# Side-chain substitutions in a nanobody against a Pinctada fucata nacre protein

The site on this nacre protein from the pearl oyster Pinctada fucata posed a mixed chemical problem. Its strands and loops placed aromatic and aliphatic side chains among lysines, arginines and glutamates, so a binder had to cover nonpolar surface while accommodating the charges beside it.

Target sequence: MTLWILSIVALLSCTYSYGEQNCAQFGMCSGEERFGDTGCYNPGDIMKYPEACLTLRCQKIGNRYKAVFEKIECYYKGRCFRNNETWLQNRGDQCFLWTCTVTNKKYRFRPEPTSCQGK

Starting nanobody (VHH): QVQLVESGGGLVQAGGSLRLSCAASGRTLDVPVVGWFRQAPGKEREIVGAISIYSTITYYADSVRGRVTISRDYAQNTVYLQMNSLKPEDTAVYYCAAAREYNFELFTKPEGYDYWGQGTQVTVSS

Predicted structure:
Amino acid sequence: MTLWILSIVALLSCTYSYGEQNCAQFGMCSGEERFGDTGCYNPGDIMKYPEACLTLRCQKIGNRYKAVFEKIECYYKGRCFRNNETWLQNRGDQCFLWTCTVTNKKYRFRPEPTSCQGK
Amino acid sequence: QVQLVESGGGLVQAGGSLRLSCAASGRTLDVPVVGWFRQAPGKEREIVGAISIYSTITYYADSVRGRVTISRDYAQNTVYLQMNSLKPEDTAVYYCAAAREYNFELFTKPEGYDYWGQGTQVTVSS
């Protein structure tokens, strides 16, 4: 009882801060601070970041609590594109083919000049 | 190939401000991410912040959070680093970098980037 109370007070007195080791102390994963997520998540929880087309899952791996990649898609101006999805962009006198390529915790999504006939 | 050119560096008094610019030479900067890095004498090159070009989501290193802002000029194909409340420890060569792929694990590291500018010196006097 006393040790528990002292531990809680110590956490509050030490300028409690999200996004540090705090979540791991409670057996939880940290959210992605770059998306404004300072929360903690239980193993099995899904963490969605639609502004990056990113989905993570909190897992317990051995004695660690880790957010692992569940889904990565390419983001472009409010829309998510799946791996190998293409989009033909018409800029008037020139067209560009965008191909979403997702590999190994990264994505590539860039225009390449192409015919305006949908290829 | 994308060639990046930084500008806006110089000498400034502590507490002052500078805005650095990163422009792509000769073509549109159609990449998913641009990062700003800095290297002080005798130190490793370190992330200052990054911007996700297609979403405008930004990341800032803890050492500069609250004092810098990364923004993009949509029409001019330019990325800016606004630095305020400058300190002598901000003295460094500042680099912009771009990557053909957004690596969610390496975007804070130099090895996550493909194209680099030549750098611009920022010197903050006390």

All structures and outcomes here came from computational prediction, and no affinity was measured. Each step applied script-chosen substitutions to the template, meaning the best design up to that point. Residues were numbered sequentially along each chain, without an antibody numbering scheme.

## 1. Positions 103 and 105

With histidine in place of Asn103 and aspartate in place of Glu105, the design ranked far lower than the starting nanobody. In the binder's CDR3, Asn103 had rested against target Lys106, while Glu105 had touched target Phe69 and formed a salt bridge with Lys105. Aspartate's shorter reach may have compromised that bridge, but the variant yielded no reliable binding geometry against which to check this.

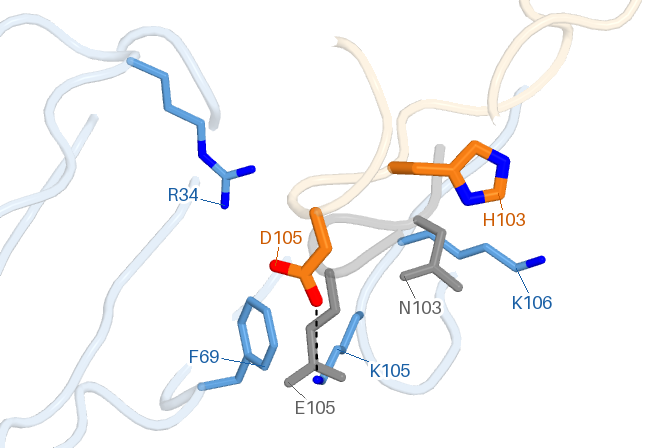
Aspartate in place of Glu105 and histidine in place of Asn103, with old side chains gray, new ones orange, and target Arg34, Phe69, Lys105 and Lys106 blue. Throughout, dashed lines are the polar contacts of just the one model drawn; the description keeps to bonds found in a majority of the models.

## 2. Positions 52 and 102

Alanine in place of Ser52 and leucine in place of Tyr102 left predicted affinity about the same, and the template stood. Alanine gave up only a marginal contact with target Tyr107. Leucine lost the tyrosine's hydrogen bond to target Arg34 but kept both the packing and the backbone hydrogen bond with Tyr107, suggesting that the hydroxyl at position 102 was dispensable.

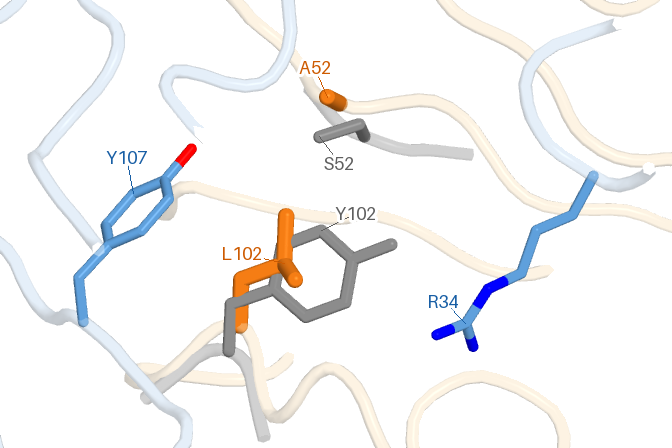
Leucine in place of Tyr102 and alanine in place of Ser52, beside target Arg34 and Tyr107.

## 3. Positions 27, 54 and 100

Leucine in place of Arg27, threonine in place of Tyr54 and lysine in place of Arg100 made a far poorer predicted binder, which could not be placed confidently on the target. Both arginines had sat near positive target residues. Tyr54, in CDR2, had nestled among target Tyr75, Tyr76, Trp98 and Phe109 and hydrogen-bonded to the backbones of Lys77 and Phe109. Losing that ring was the likeliest cause, although it was not tested alone.

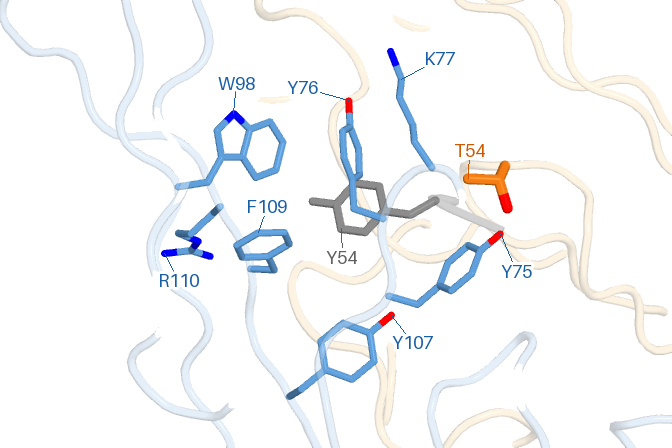
Threonine in place of Tyr54, among target Tyr75, Tyr76, Lys77, Trp98 and Phe109.

## 4. Positions 59 and 101

Predicted affinity fell sharply with proline in place of Tyr59 and valine in place of Glu101. Tyr59 had leaned on target Arg34, and Glu101 had run alongside target Lys106 to Arg108, pairing its charge with Lys106. No dependable structure of the new complex emerged. Proline, which lacks a backbone amide hydrogen, may have disturbed the binder's own strand, in addition to any cost of the lost contacts.

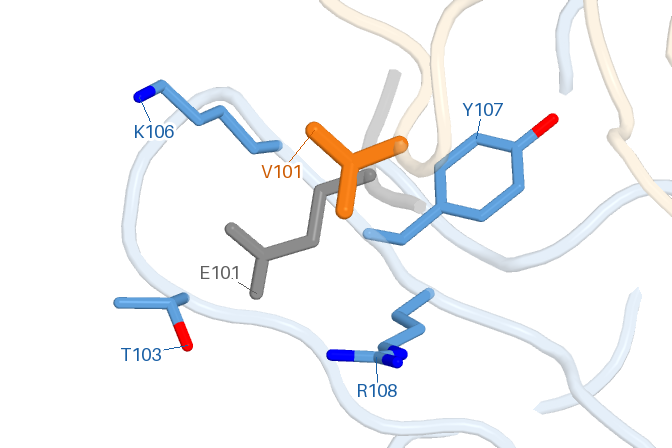
Valine in place of Glu101, near target Lys106, Tyr107 and Arg108.

## 5. Positions 107 and 113

Tryptophan in place of Phe107 and phenylalanine in place of Tyr113 were predicted to stabilize the complex greatly, and this design became the template. Binder Phe107 had packed against target Arg34, whereas the larger indole also reached Phe35. Position 113 made no consistent target contact before or after. Broader coverage by tryptophan was thus the more direct explanation, accompanied by a new hydrogen bond from the backbone of binder Phe104 to target Arg34.

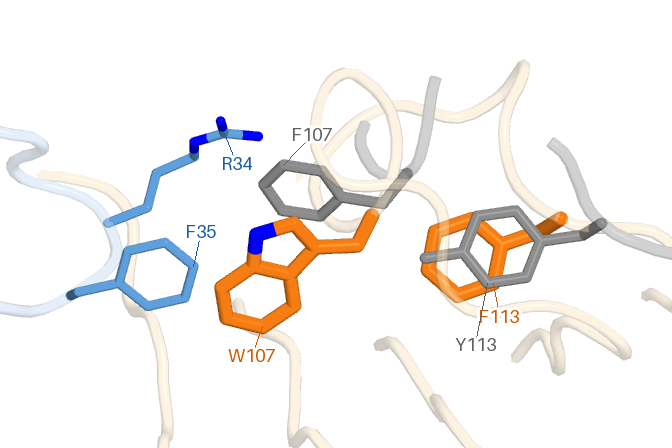
Tryptophan in place of Phe107 and phenylalanine in place of Tyr113, with target Arg34 and Phe35.

## 6. Positions 55 and 104

The design with proline in place of Ser55 and methionine in place of Phe104 ranked far below the new template. Ser55 had touched target Tyr75, and Phe104 had occupied a largely nonpolar patch that included target Phe35, Leu54 and Leu56. Proline may have strained CDR2, or flexible methionine may have fitted the patch poorly. The modelled binding geometry was too uncertain to distinguish these possibilities.

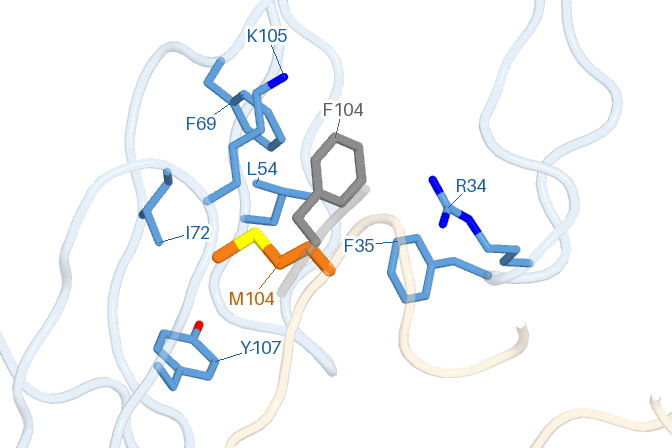
Methionine in place of Phe104, among target Phe35, Leu54, Phe69 and Ile72.

## 7. Positions 27, 55 and 105

Tyrosine in place of Arg27, arginine in place of Ser55 and glutamine in place of Glu105 caused a large fall in predicted affinity, leaving no trustworthy model of the complex. Arg27 had made no lasting contact in this template. Neutral glutamine could not preserve the salt bridge to target Lys105, and arginine added bulk where serine had met target Tyr75. Either change could have contributed.

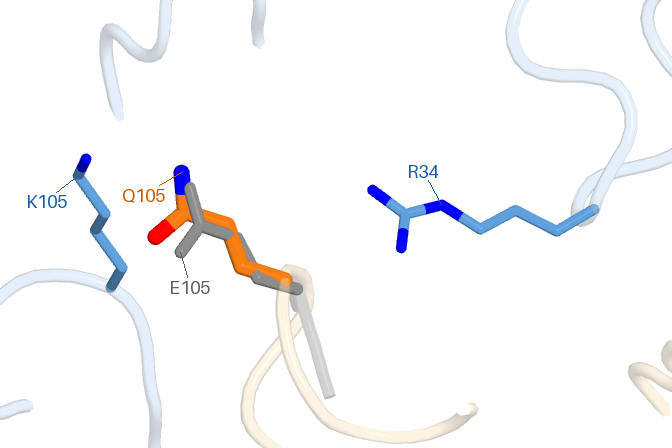
Glutamine in place of Glu105, beside target Arg34 and Lys105.

## 8. Positions 29, 57 and 107

Serine in place of Leu29, asparagine in place of Ile57 and phenylalanine in place of Trp107 were predicted to destabilize the complex severely. Position 29 had little contact in either form. Ile57 had lain against target Phe35 and Glu51, but asparagine only grazed Glu51, and the reversion at 107 also withdrew from Phe35. Removing two nonpolar partners from that ring plausibly accounted for the loss.

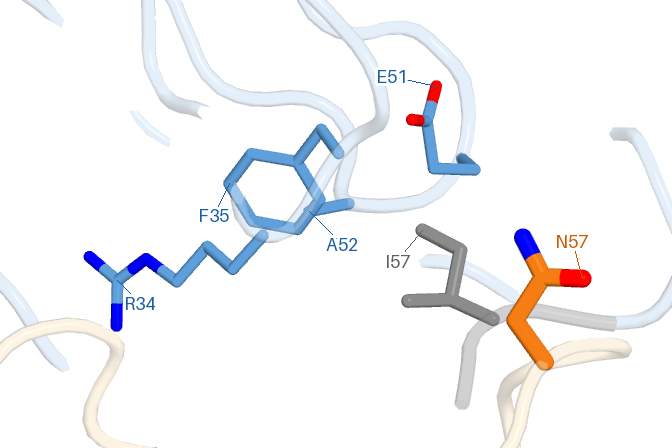
Asparagine in place of Ile57, near target Arg34, Phe35, Glu51 and Ala52.

## 9. Positions 30, 57, 102 and 103

Glutamate in place of Asp30, leucine in place of Ile57, phenylalanine in place of Tyr102 and histidine in place of Asn103 gave a better predicted binder, and all four were carried forward. Glu30 kept the salt bridge to target Arg91 and added a backbone hydrogen bond to Arg110. Phe102 exchanged contact with target Ile72 for Phe35, which binder Leu57 also covered, and His103 stayed against target Lys106. No substitution could be credited alone, but the tolerance of histidine here pointed to Asp105 as the likelier liability in step 1.

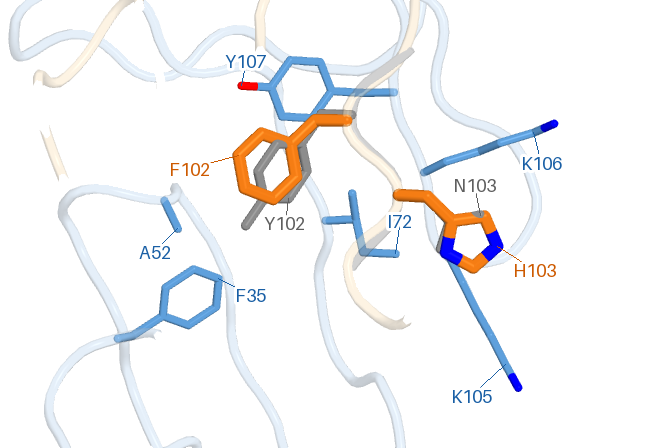
Phenylalanine in place of Tyr102 and histidine in place of Asn103, with target Phe35, Ile72, Lys106 and Tyr107.

## 10. Positions 32, 100 and 104

Predicted affinity rose with valine in place of Pro32, leucine in place of Arg100 and valine in place of Phe104, making this design the template. Val32 met target Phe109, where proline had met Tyr107. Leu100 hardly reached the target but removed a positive charge beside target Arg108, which may have relieved repulsion. Val104 covered less than phenylalanine, yet retained target Leu54, Phe69 and the backbone hydrogen bond with Lys105.

The binder also shifted, bringing its Leu29 onto target Phe96 and Pro111 and breaking the salt bridge between its Glu30 and target Arg91. The gain therefore could not be assigned to one position.

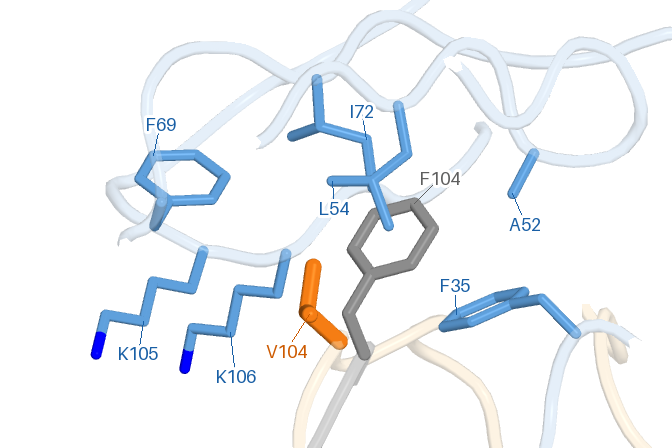
Valine in place of Phe104, among target Leu54, Phe69, Ile72 and Lys105.

## 11. Positions 102 and 104

Threonine in place of Phe102 and alanine in place of Val104 produced a far poorer predicted binder. Both positions kept their backbone hydrogen bonds to the target. However, threonine lost the ring's contacts with target Phe35, Ala52 and Ile72, and alanine no longer reached Leu54. Backbone pairing was apparently insufficient without nonpolar bulk alongside it.

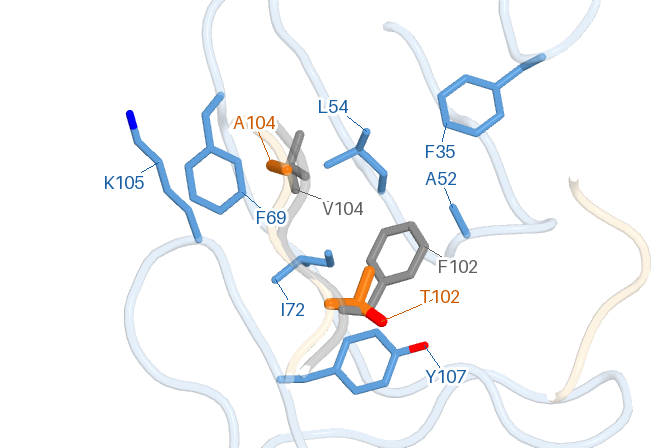
Alanine in place of Val104 and threonine in place of Phe102, with target Phe35, Ala52, Leu54, Phe69 and Ile72.

## 12. Positions 58, 101 and 106

With histidine in place of Thr58, glutamine in place of Glu101 and isoleucine in place of Leu106, the design ranked about level with the template and was not adopted. Binder positions 58 and 106 at most brushed target Arg34. Gln101 still lay against target Lys106 and Arg108 but formed no salt bridge. That charge pair seemed to matter little, making its loss alone an unlikely explanation for step 4.

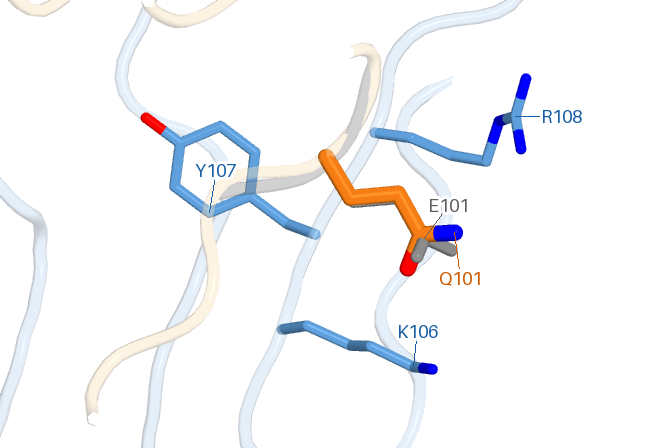
Glutamine in place of Glu101, alongside target Lys106, Tyr107 and Arg108.

## 13. Positions 103 and 104

Predicted affinity was essentially unchanged by aspartate in place of His103 and phenylalanine in place of Val104, so the template was retained. Aspartate touched target Lys106 as histidine had, without gaining a salt bridge. The restored ring at 104 added contacts with target Phe35, Ile72 and Tyr107, while binder Phe102 lost its contact with Phe35. The two rings may have competed for the same surface.

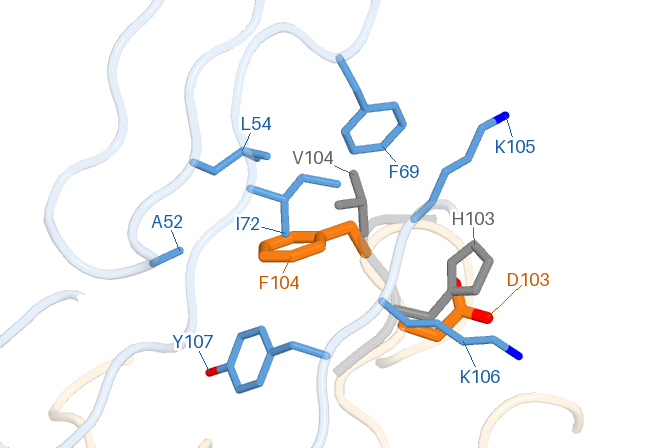
Phenylalanine in place of Val104 and aspartate in place of His103, near target Leu54, Phe69, Ile72 and Lys106.

## 14. Positions 32, 52 and 100

Isoleucine in place of Val32, valine in place of Ser52 and serine in place of Leu100 gave a comparable predicted binder, which was not carried forward. Isoleucine extended from target Phe109 to Tyr107 and Arg108 without evident benefit, and positions 52 and 100 remained peripheral. The tolerance of serine suggested that leucine's nonpolar character at 100 was not important.

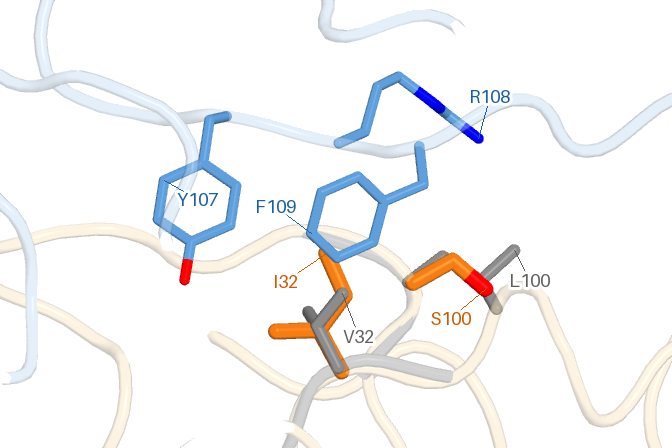
Isoleucine in place of Val32 and serine in place of Leu100, beside target Tyr107, Arg108 and Phe109.

## 15. Positions 54, 55 and 57

Tryptophan in place of Tyr54, arginine in place of Ser55 and valine in place of Leu57 were predicted to destabilize the complex. Despite its size, tryptophan lost contact with target Trp98 and Phe109, as well as the backbone hydrogen bond with Lys77. Arginine found no steady partner, whereas serine had touched target Tyr75 and hydrogen-bonded to the backbone of Glu51. Valine still covered target Phe35, so the first two substitutions were the more probable causes.

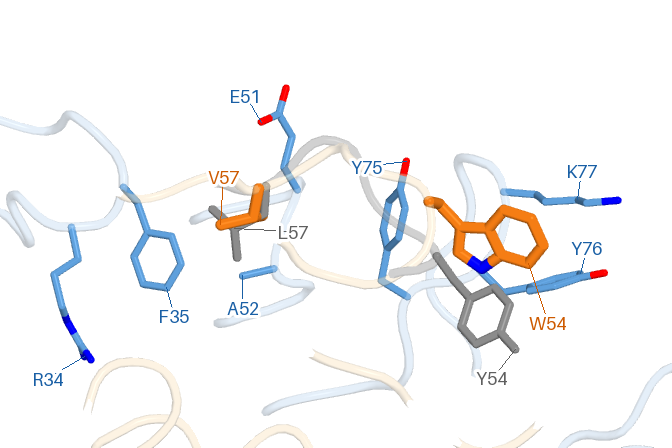
Tryptophan in place of Tyr54 and valine in place of Leu57, with target Phe35, Glu51, Tyr75, Tyr76 and Lys77.

## 16. Positions 100 and 102

The design with tryptophan in place of Leu100 and tyrosine in place of Phe102 ranked lower than the template. Tryptophan gained packing against target Arg108, but tyrosine lost target Phe35 and Ala52 while keeping Ile72 and Tyr107. Its hydroxyl may have suited this nonpolar surface less well, although a cost from the bulky tryptophan could not be excluded.

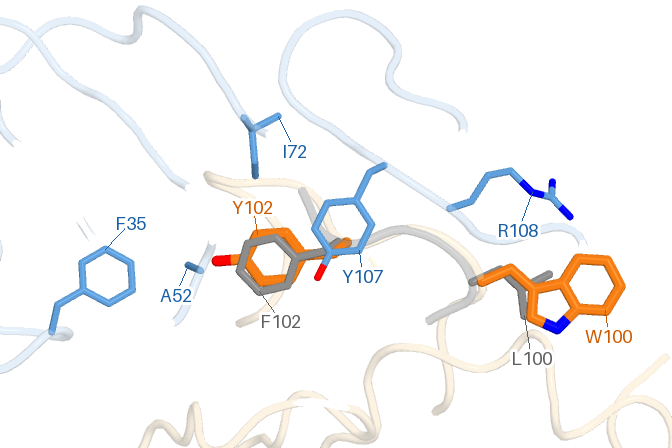
Tyrosine in place of Phe102 and tryptophan in place of Leu100, near target Phe35, Ala52, Ile72, Tyr107 and Arg108.

## 17. Positions 54, 55 and 102

Valine in place of each of Tyr54, Ser55 and Phe102 made predicted affinity fall steeply. Val54 lost target Trp98 and the backbone bond with Lys77, Val55 lost the hydrogen bond to target Glu51, and Val102 kept only target Tyr107. The binder shifted, and its Trp107 left target Phe35. Short, branched side chains probably could not fill the space of the two rings.

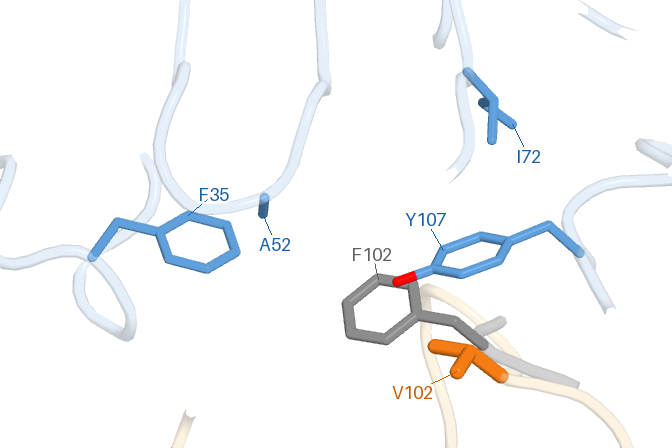
Valine in place of Phe102, among target Phe35, Ala52, Ile72 and Tyr107.

## The resulting design and the target's preferences

The design from step 10 was the best overall. It ranked far higher than the starting nanobody, and its interface was predicted with confidence. It carried Trp107 and Phe113 from step 5; Glu30, Leu57, Phe102 and His103 from step 9; and Val32, Leu100 and Val104 from step 10.

Final sequence: QVQLVESGGGLVQAGGSLRLSCAASGRTLEVVVVGWFRQAPGKEREIVGAISIYSTLTYYADSVRGRVTISRDYAQNTVYLQMNSLKPEDTAVYYCAAALEFHVELWTKPEGFDYWGQGTQVTVSS

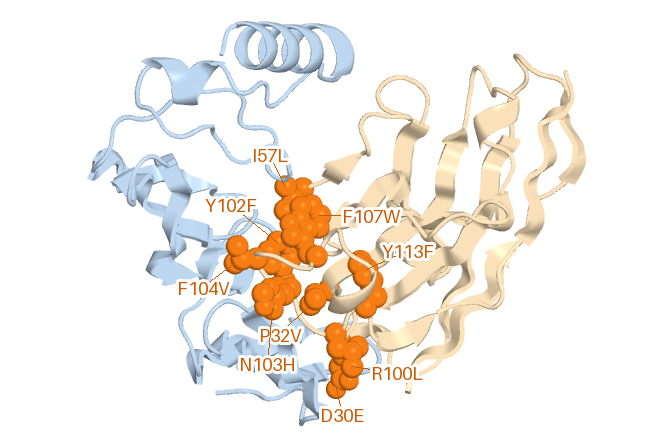
The whole final complex, with the target pale blue, the binder pale orange and side chains differing from the start as orange spheres.

Because substitutions always came in groups, the preferences at individual positions remained inferences. In CDR3, the predictions favored nonpolar side chains at 102 and 104, whose backbones paired with target Tyr107 and Lys105. Phenylalanine suited 102, where leucine was also tolerated in an early template, and either valine or phenylalanine suited 104 against target Leu54 and Phe69. Tryptophan at binder position 107 and an aliphatic residue at 57 covered target Phe35. In CDR2, the favored pair was Tyr54, set against target Tyr76, Trp98 and Phe109, and the small, hydrogen-bonding Ser55.

Among charged positions, the predictions favored keeping binder Glu105 opposite target Lys105 and, more tentatively, a neutral residue at 100 beside target Arg108. The charge at binder position 101 appeared optional, and positions 32, 52 and 103 accepted several side chains. The changes to avoid were those found in poorer predicted binders: replacing Tyr54 or Ser55, shrinking 102 to threonine or valine, placing alanine or methionine at 104, shortening or neutralizing Glu105, introducing proline at 55 or 59, and withdrawing nonpolar contact from target Phe35.